Designing a minibinder for HigB

How does a small protein hold on to a surface that is both greasy and charged? On the bacterial mRNA interferase HigB, the site in question has hydrophobic side chains on beta strands, bordered by arginines and a lysine. A binder has to cover the former without stranding the charges of the latter.

The target sequence: MRVISNKALTAFSMVHRDADAPLQAWRKIVETGAFSNYAELKGAFNATDKVGDFYVFDIGGNKYRVISSIHFNRQMLFVRHVFTHKEYDKWKS

The starting binder, 94 residues long: MSFKELLEIAKDVLEAIADILENGEDIEDIEDLLDYLEELAEDIEEYDPEIAEEAKQVVEFLRKKLKDKKFSGKDSEIYRRIKYFTKRLEEKLQ

Computed backbone of the complex, before any changes:
């Protein structure tokens, strides 16, 4: 599944240096996998949540969130936001 | 990333753009896909500057069409430009 794009992850990691390793590990797992639906995705990422039309991933032991749109038919994941836990709580509310 | 991998990804991106234009859903994804195609073109330039330039020209063309809000699923010029460049990539992959 293609992550669109890695620049969104690296830009966040420039500000939050400890996010780089876990975000890149997450990206590699997503890009080496082929997830046909949410159930398969949740099998690989147990803490994944579906919020409206978005898929939300826990990164770095609950420190960070990746907010995504996923097109399973196209095998593409669009990074919409990368947030700290605080930013996510604010965005969600 | 290898030249072949870059071209395969660029082809997948072009096909996704064409599919979105045809079905009319998820139009906002096209800007992200164009940004990604531009990133790929920068990497392709090290292998084949001509293909990289063609990719950049397609990105510029589609960005202008989106800004003018004159795009539709039936715009034959948009479809022909995408199909032509997709075929160019397929030829390089052979």
């Amino acid at each position: 599944m293609r992550v669109i794009s890695n620049k969104a992850l690296t830009a966040f990691s420039m500000v939050h240096r400890d996010a780089d390793a876990p975000l890149q590990a997450w990206r590699k797992i997503v890009e080496t996998g082929a997830f046909s639906n949410y159930a398969e995705l949740k099998g690989a990422f147990n803490a994944t949540d579906k919020v409206g039309d978005f898929y939300v991933f826990d990164i770095g032991g609950n420190k960070y969130r990746v907010i995504s749109s996923i097109h399973f038919n196209r095998q593409m994941l669009f990074v919409r936001h990368v947030f700290t836990h605080k930013e996510y709580d604010k965005w969600k509310s | 990333m290898s030249f072949k991998e870059l071209l395969e990804i660029a082809k997948d991106v072009l096909e996704a753009i064409a599919d979105i234009l045809e079905n009319g859903e998820d139009i906002e994804d096209i800007e992200d896909l164009l940004d990604y195609l531009e990133e790929l073109a920068e990497d392709i330039e090290e292998y084949d500057p001509e293909i990289a330039e063609e990719a950049k020209q397609v990105v510029e063309f589609l960005r202008k069409k989106l800004k003018d809000k004159k795009f539709s699923g039936k715009d034959s010029e948009i479809y022909r430009r995408i199909k032509y460049f997709t075929k160019r990539l397929e030829e390089k992959l052979q």

The binder meets the site mainly with its first two helices. Every structure and outcome here comes from a prediction model, and none was measured at the bench. Each trial is compared with the current lead, initially this starting design.

What does p.Tyr36Val do? The binder's Tyr36, in helix 2, rests on the target's Ile4.

Result: The variant is a poorer predicted binder, and the model cannot place it with confidence. Valine may be too short to cover Ile4.

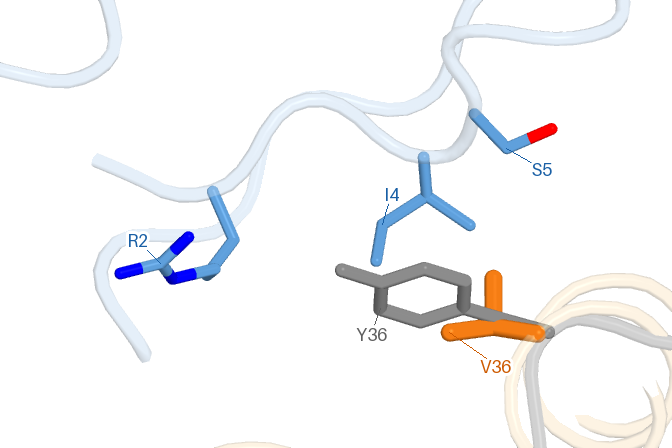
The p.Tyr36Val variant laid onto the earlier pose near target Arg2, Ile4 and Ser5, with the old side chain gray, the new one orange and target residues blue. Dashes in these pictures mark polar contacts in a single prediction; the text goes by what most predictions agree on, which may be fewer bonds.

How does p.Leu33Val fare? Leu33, also in helix 2, lies against the target's Met76 and Phe78.

Result: The mutation is predicted to be harmful, and no reliable pose emerges. Valine branches close to the backbone and probably lacks leucine's reach into this hydrophobic patch.

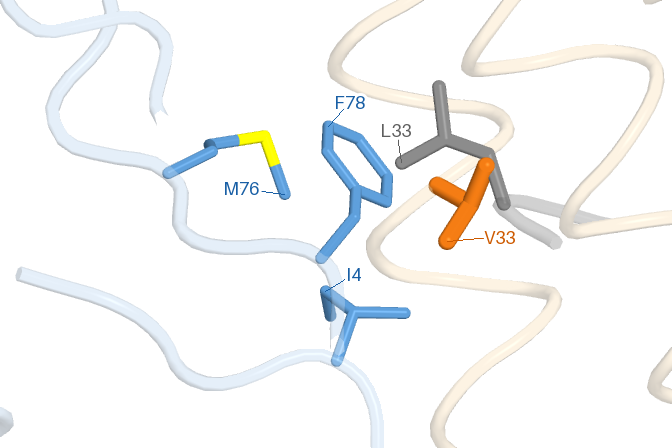
The p.Leu33Val mutation with target Ile4, Met76 and Phe78.

What about p.Glu39Phe? Farther along helix 2, Glu39 hydrogen bonds to the target's Ser5 and leans on Lys7.

Result: By the model, this variant is less likely to bind, and its position is uncertain. A nonpolar ring seems a poor match for a hydroxyl and a lysine.

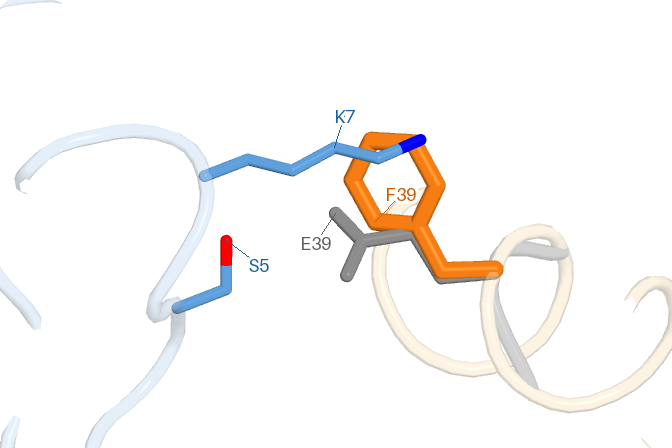
The p.Glu39Phe variant laid onto the earlier pose near target Ser5 and Lys7.

What happens with p.Glu39Ser? A small polar side chain replaces the glutamate that touches target Ser5 and Lys7.

Result: Predicted binding is about the same, and the current lead stays. The pose is too uncertain to show whether serine takes over any of glutamate's role.

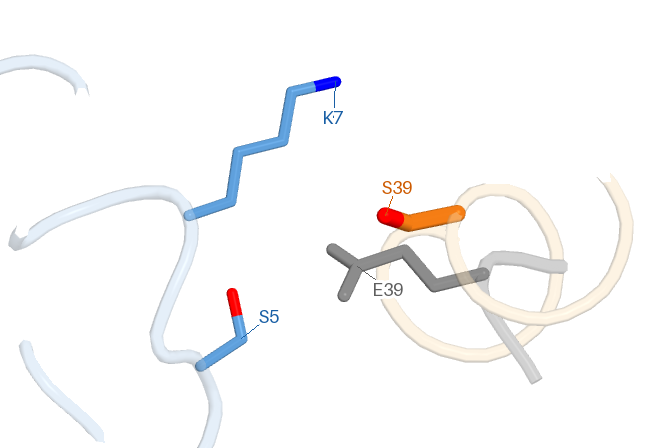
The p.Glu39Ser mutation with target Ser5 and Lys7.

How does the model treat p.Tyr36Phe? This removes only the hydroxyl from the ring lying on target Ile4.

Result: The change is computed to be unfavorable, with no dependable pose. A ring alone is apparently not enough, hinting that tyrosine's polar tip matters.

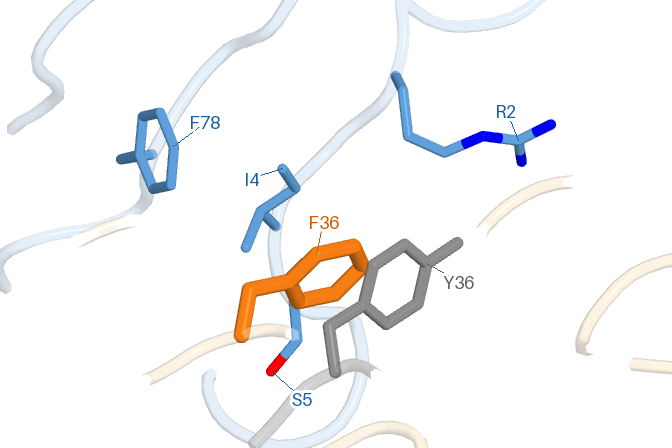
The p.Tyr36Phe mutation with target Arg2, Ile4, Ser5 and Phe78.

And p.Tyr36Glu? The ring on target Ile4 gives way to a flexible acid.

Result: It is predicted to be harmless but no improvement, and is not kept. Glu36 touches Ile4 and forms a salt bridge with the target's Arg2. Elsewhere, binder Asp35 meets target Lys7, while binder Asp26 leaves target His71. The salt bridge may offset the lost ring, which would fit a preference for a polar end here.

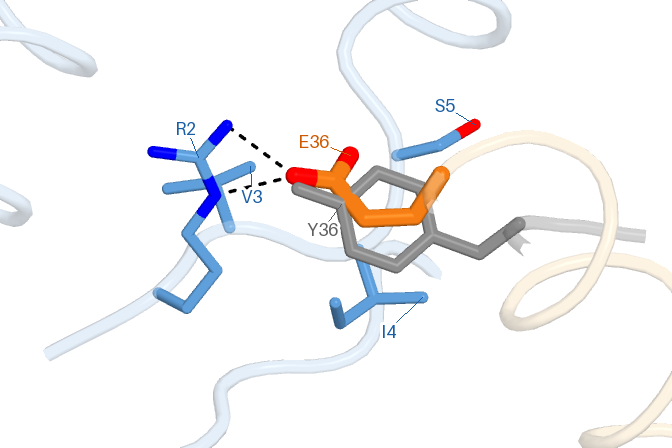
The p.Tyr36Glu mutation with target Arg2, Val3, Ile4 and Ser5.

What does p.Glu39Val bring? The glutamate beside target Ser5 and Lys7 becomes short and hydrophobic.

Result: The variant is predicted to bind more weakly and has no trustworthy pose. Like phenylalanine, and unlike serine, valine has no side-chain group for hydrogen bonding, which may explain the pattern.

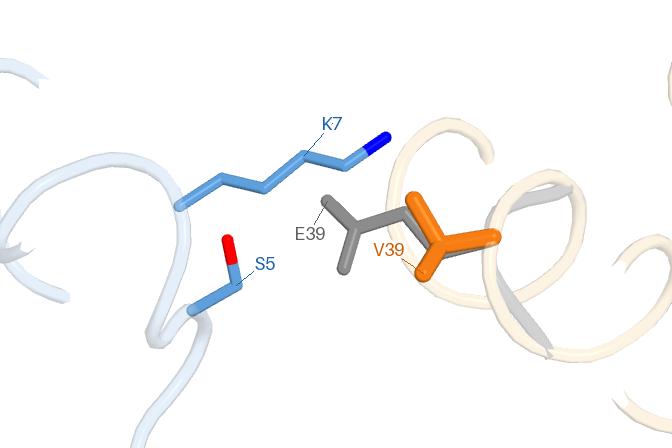
The p.Glu39Val variant laid onto the earlier pose near target Ser5 and Lys7.

What comes of p.Lys74Asp? This reverses the charge of the binder's Lys74, a loop residue with no consistent target contact.

Result: The prediction is essentially unchanged, and the mutation is left behind. The aspartate finds no lasting partner either, so the position is probably too remote to matter.

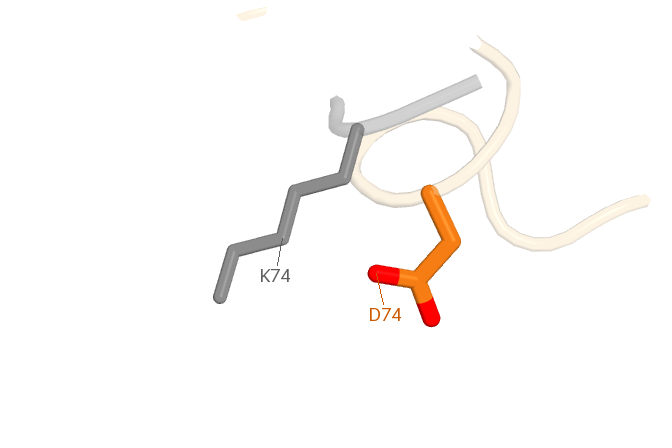
The p.Lys74Asp mutation, with the old binder laid onto the new pose and no target residue close enough to draw.

How does p.Ala16Val fare? Ala16, in helix 1, touches the target's Met76.

Result: It is neutral for predicted binding and is not adopted. Valine keeps Met76 and also reaches the target's Arg74. There seems to be room for the bulk, but little reward.

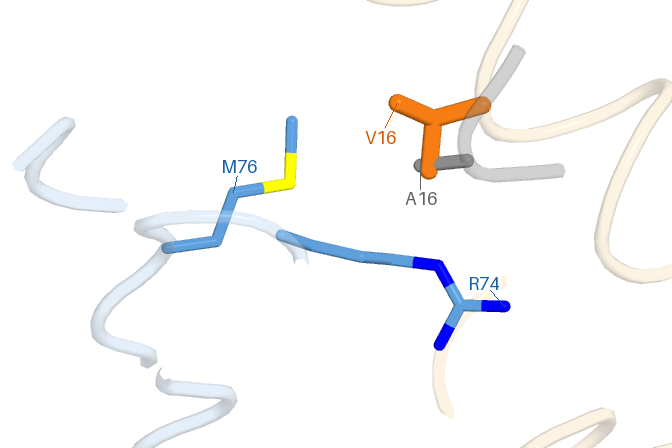
The p.Ala16Val mutation with target Arg74 and Met76.

What about p.Ile20Gln? One turn along helix 1, Ile20 only grazes the target's Arg74.

Result: The model finds this variant less likely to bind and settles on no clear pose. So faint a contact does not explain the loss, though isoleucine might help hold the binder's own helices together.

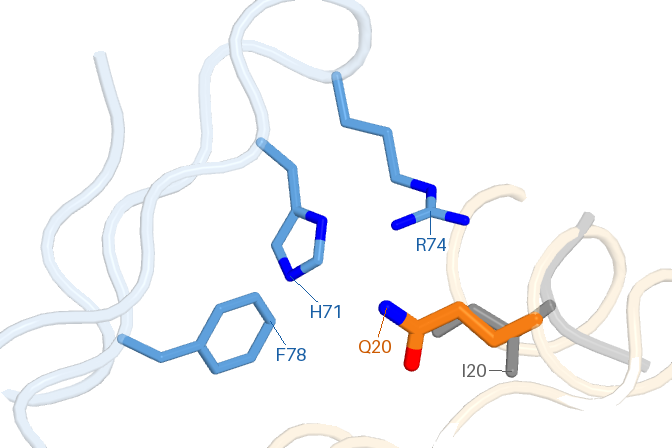
The p.Ile20Gln variant laid onto the earlier pose near target His71, Arg74 and Phe78.

What does p.Ile9Arg do? Ile9, early in helix 1, sits against the target's Arg2.

Result: The variant is a far better predicted binder and becomes the current lead. Arg9 still lies against Arg2 and adds a salt bridge to the target's Glu31, while binder Tyr36 gains contact with target Ser5. Two nearby positive charges might look costly, but arginines can stack, and the new ion pair plausibly outweighs the repulsion.

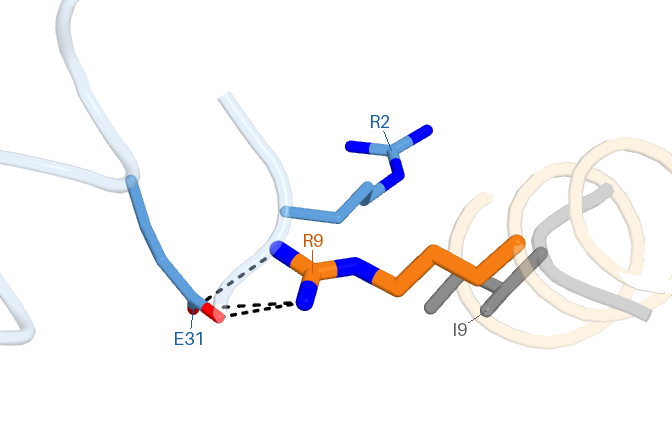
The p.Ile9Arg mutation with target Arg2 and Glu31.

With Arg9 in place, how does p.Leu33Ile fare? In the current lead, Leu33 touches target Ile4, Met76 and Phe78.

Result: The swap is computed to be unfavorable. Ile33 retains only Phe78. Binder Tyr36 picks up target Arg2 and Val3, and binder Glu39 hydrogen bonds to the backbone of target Lys7, but these apparently do not compensate. Isoleucine has leucine's size and valine's early branch, so shape is the likely issue.

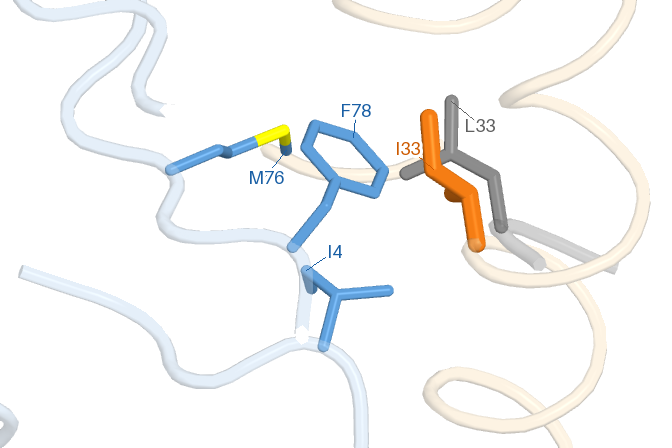
The p.Leu33Ile mutation with target Ile4, Met76 and Phe78.

What does p.Glu39Ser do in this background? Glu39 still hydrogen bonds to target Ser5 and rests on Lys7.

Result: This time it is predicted to be harmful. Serine loses the hydrogen bond and merely brushes Lys7. The same mutation was neutral in the starting design, albeit with an uncertain pose, so the value of glutamate's reach may depend on the rest of the interface.

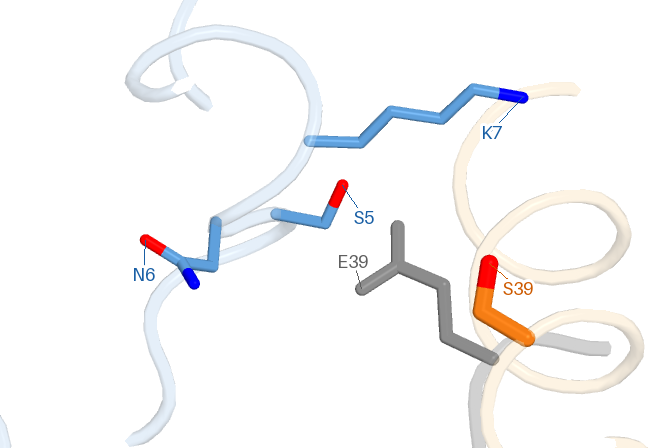
The p.Glu39Ser mutation with target Ser5, Asn6 and Lys7.

What happens with p.Asp29Asn? Asp29, in helix 2, forms a salt bridge with the target's Arg80, hydrogen bonds to His71 and touches Phe78.

Result: The variant is predicted to bind far more weakly. It adopts a different pose, with Asn29 hydrogen bonding to target Arg2 and Ser5 and lying on Ile4. Asparagine is nearly aspartate's shape, which suggests that the negative charge anchors the original arrangement.

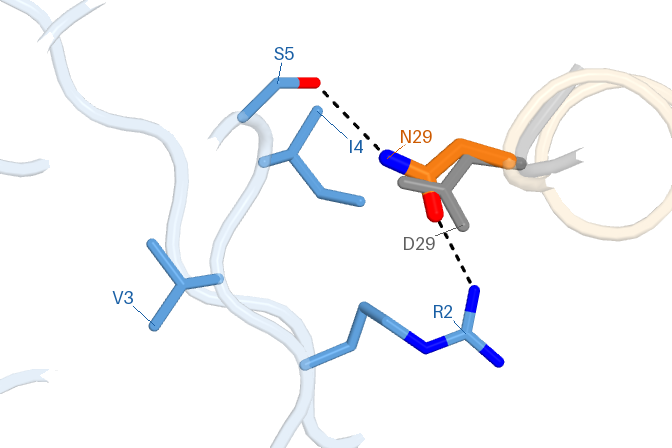
The p.Asp29Asn mutation with target Arg2, Val3, Ile4 and Ser5, the old binder laid onto the new pose.

And p.Asp12Glu? In the current lead, Asp12 in helix 1 forms a salt bridge with the target's Arg2.

Result: The mutation is predicted to be helpful and joins Arg9 in the current lead. Glu12 keeps the salt bridge, and binder Asp29 now packs against target His71 as well as hydrogen bonding to it. The contacts change too little to settle why, but the longer acid may reach Arg2 more comfortably, and glutamate generally suits helices better.

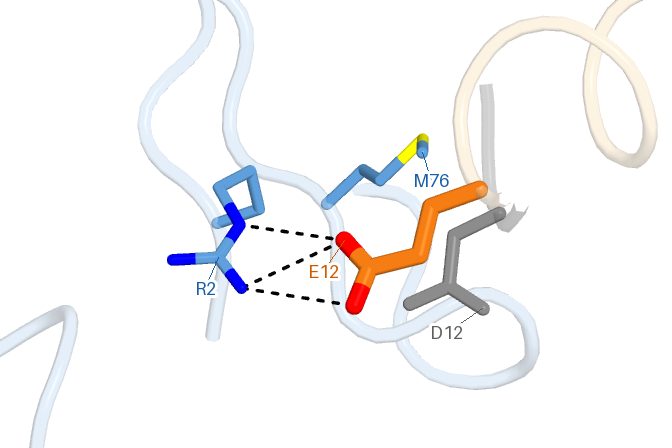
The p.Asp12Glu mutation with target Arg2 and Met76.

How does p.Asp29Met fare? It puts a long, uncharged side chain where aspartate engages target His71, Phe78 and Arg80.

Result: The variant is a poorer predicted binder. Met29 lies against target His71, Arg74 and Phe78, but the salt bridge and hydrogen bond are gone, and binder Leu33 loses target Ile4. As with asparagine, the missing charge is the likely cause.

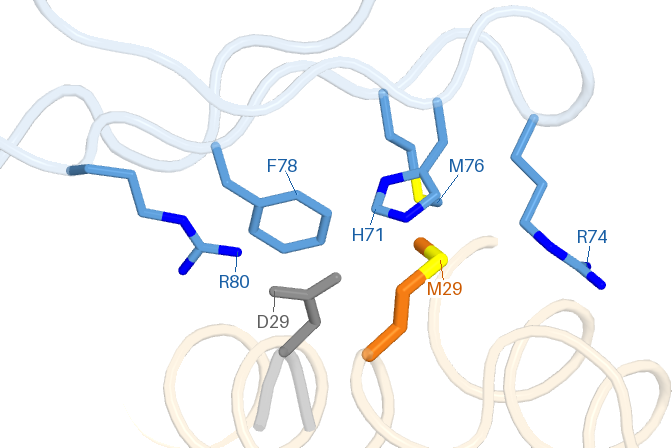
The p.Asp29Met mutation with target His71, Arg74, Met76, Phe78 and Arg80.

The best design overall is p.Ile9Arg/p.Asp12Glu, a far better predicted binder than the start, with a confidently modelled interface.

Its sequence: MSFKELLERAKEVLEAIADILENGEDIEDIEDLLDYLEELAEDIEEYDPEIAEEAKQVVEFLRKKLKDKKFSGKDSEIYRRIKYFTKRLEEKLQ

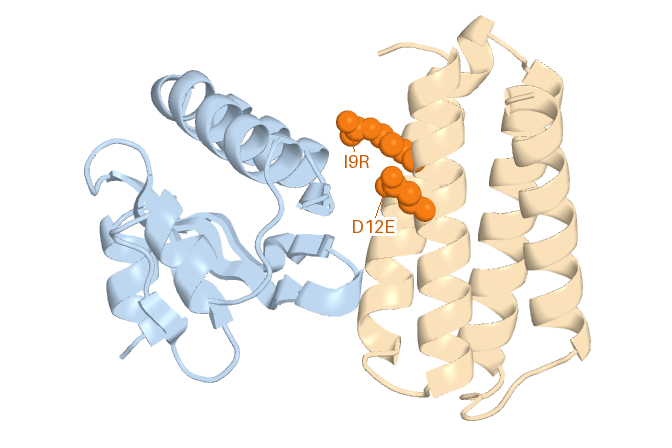
The final complex, with the target pale blue, the binder pale orange and the side chains that differ from the start as orange spheres.

For this face of HigB, the predictions favor a well-fitted hydrophobic center surrounded by matched charges. At the center, they favor leucine at binder position 33, covering target Ile4, Met76 and Phe78, with alanine or valine at 16 against Met76. Position 36 does best with a long, polar-ended side chain over Ile4, either tyrosine or, in the starting background, glutamate.

Around that center, they favor binder Arg9 reaching target Glu31, Glu12 pairing with Arg2, Asp29 engaging Arg80 and His71, and Glu39 meeting Ser5 and Lys7. The binder's Asp19 and Asp32 also form modelled salt bridges, to target Arg74 and Arg80 respectively, though neither was varied.

The predictions argue against beta-branched residues at binder position 33, nonpolar ones at 36 and 39, serine at 39 once Arg9 is present, and glutamine in place of Ile20. Above all, they favor keeping the negative charge at position 29.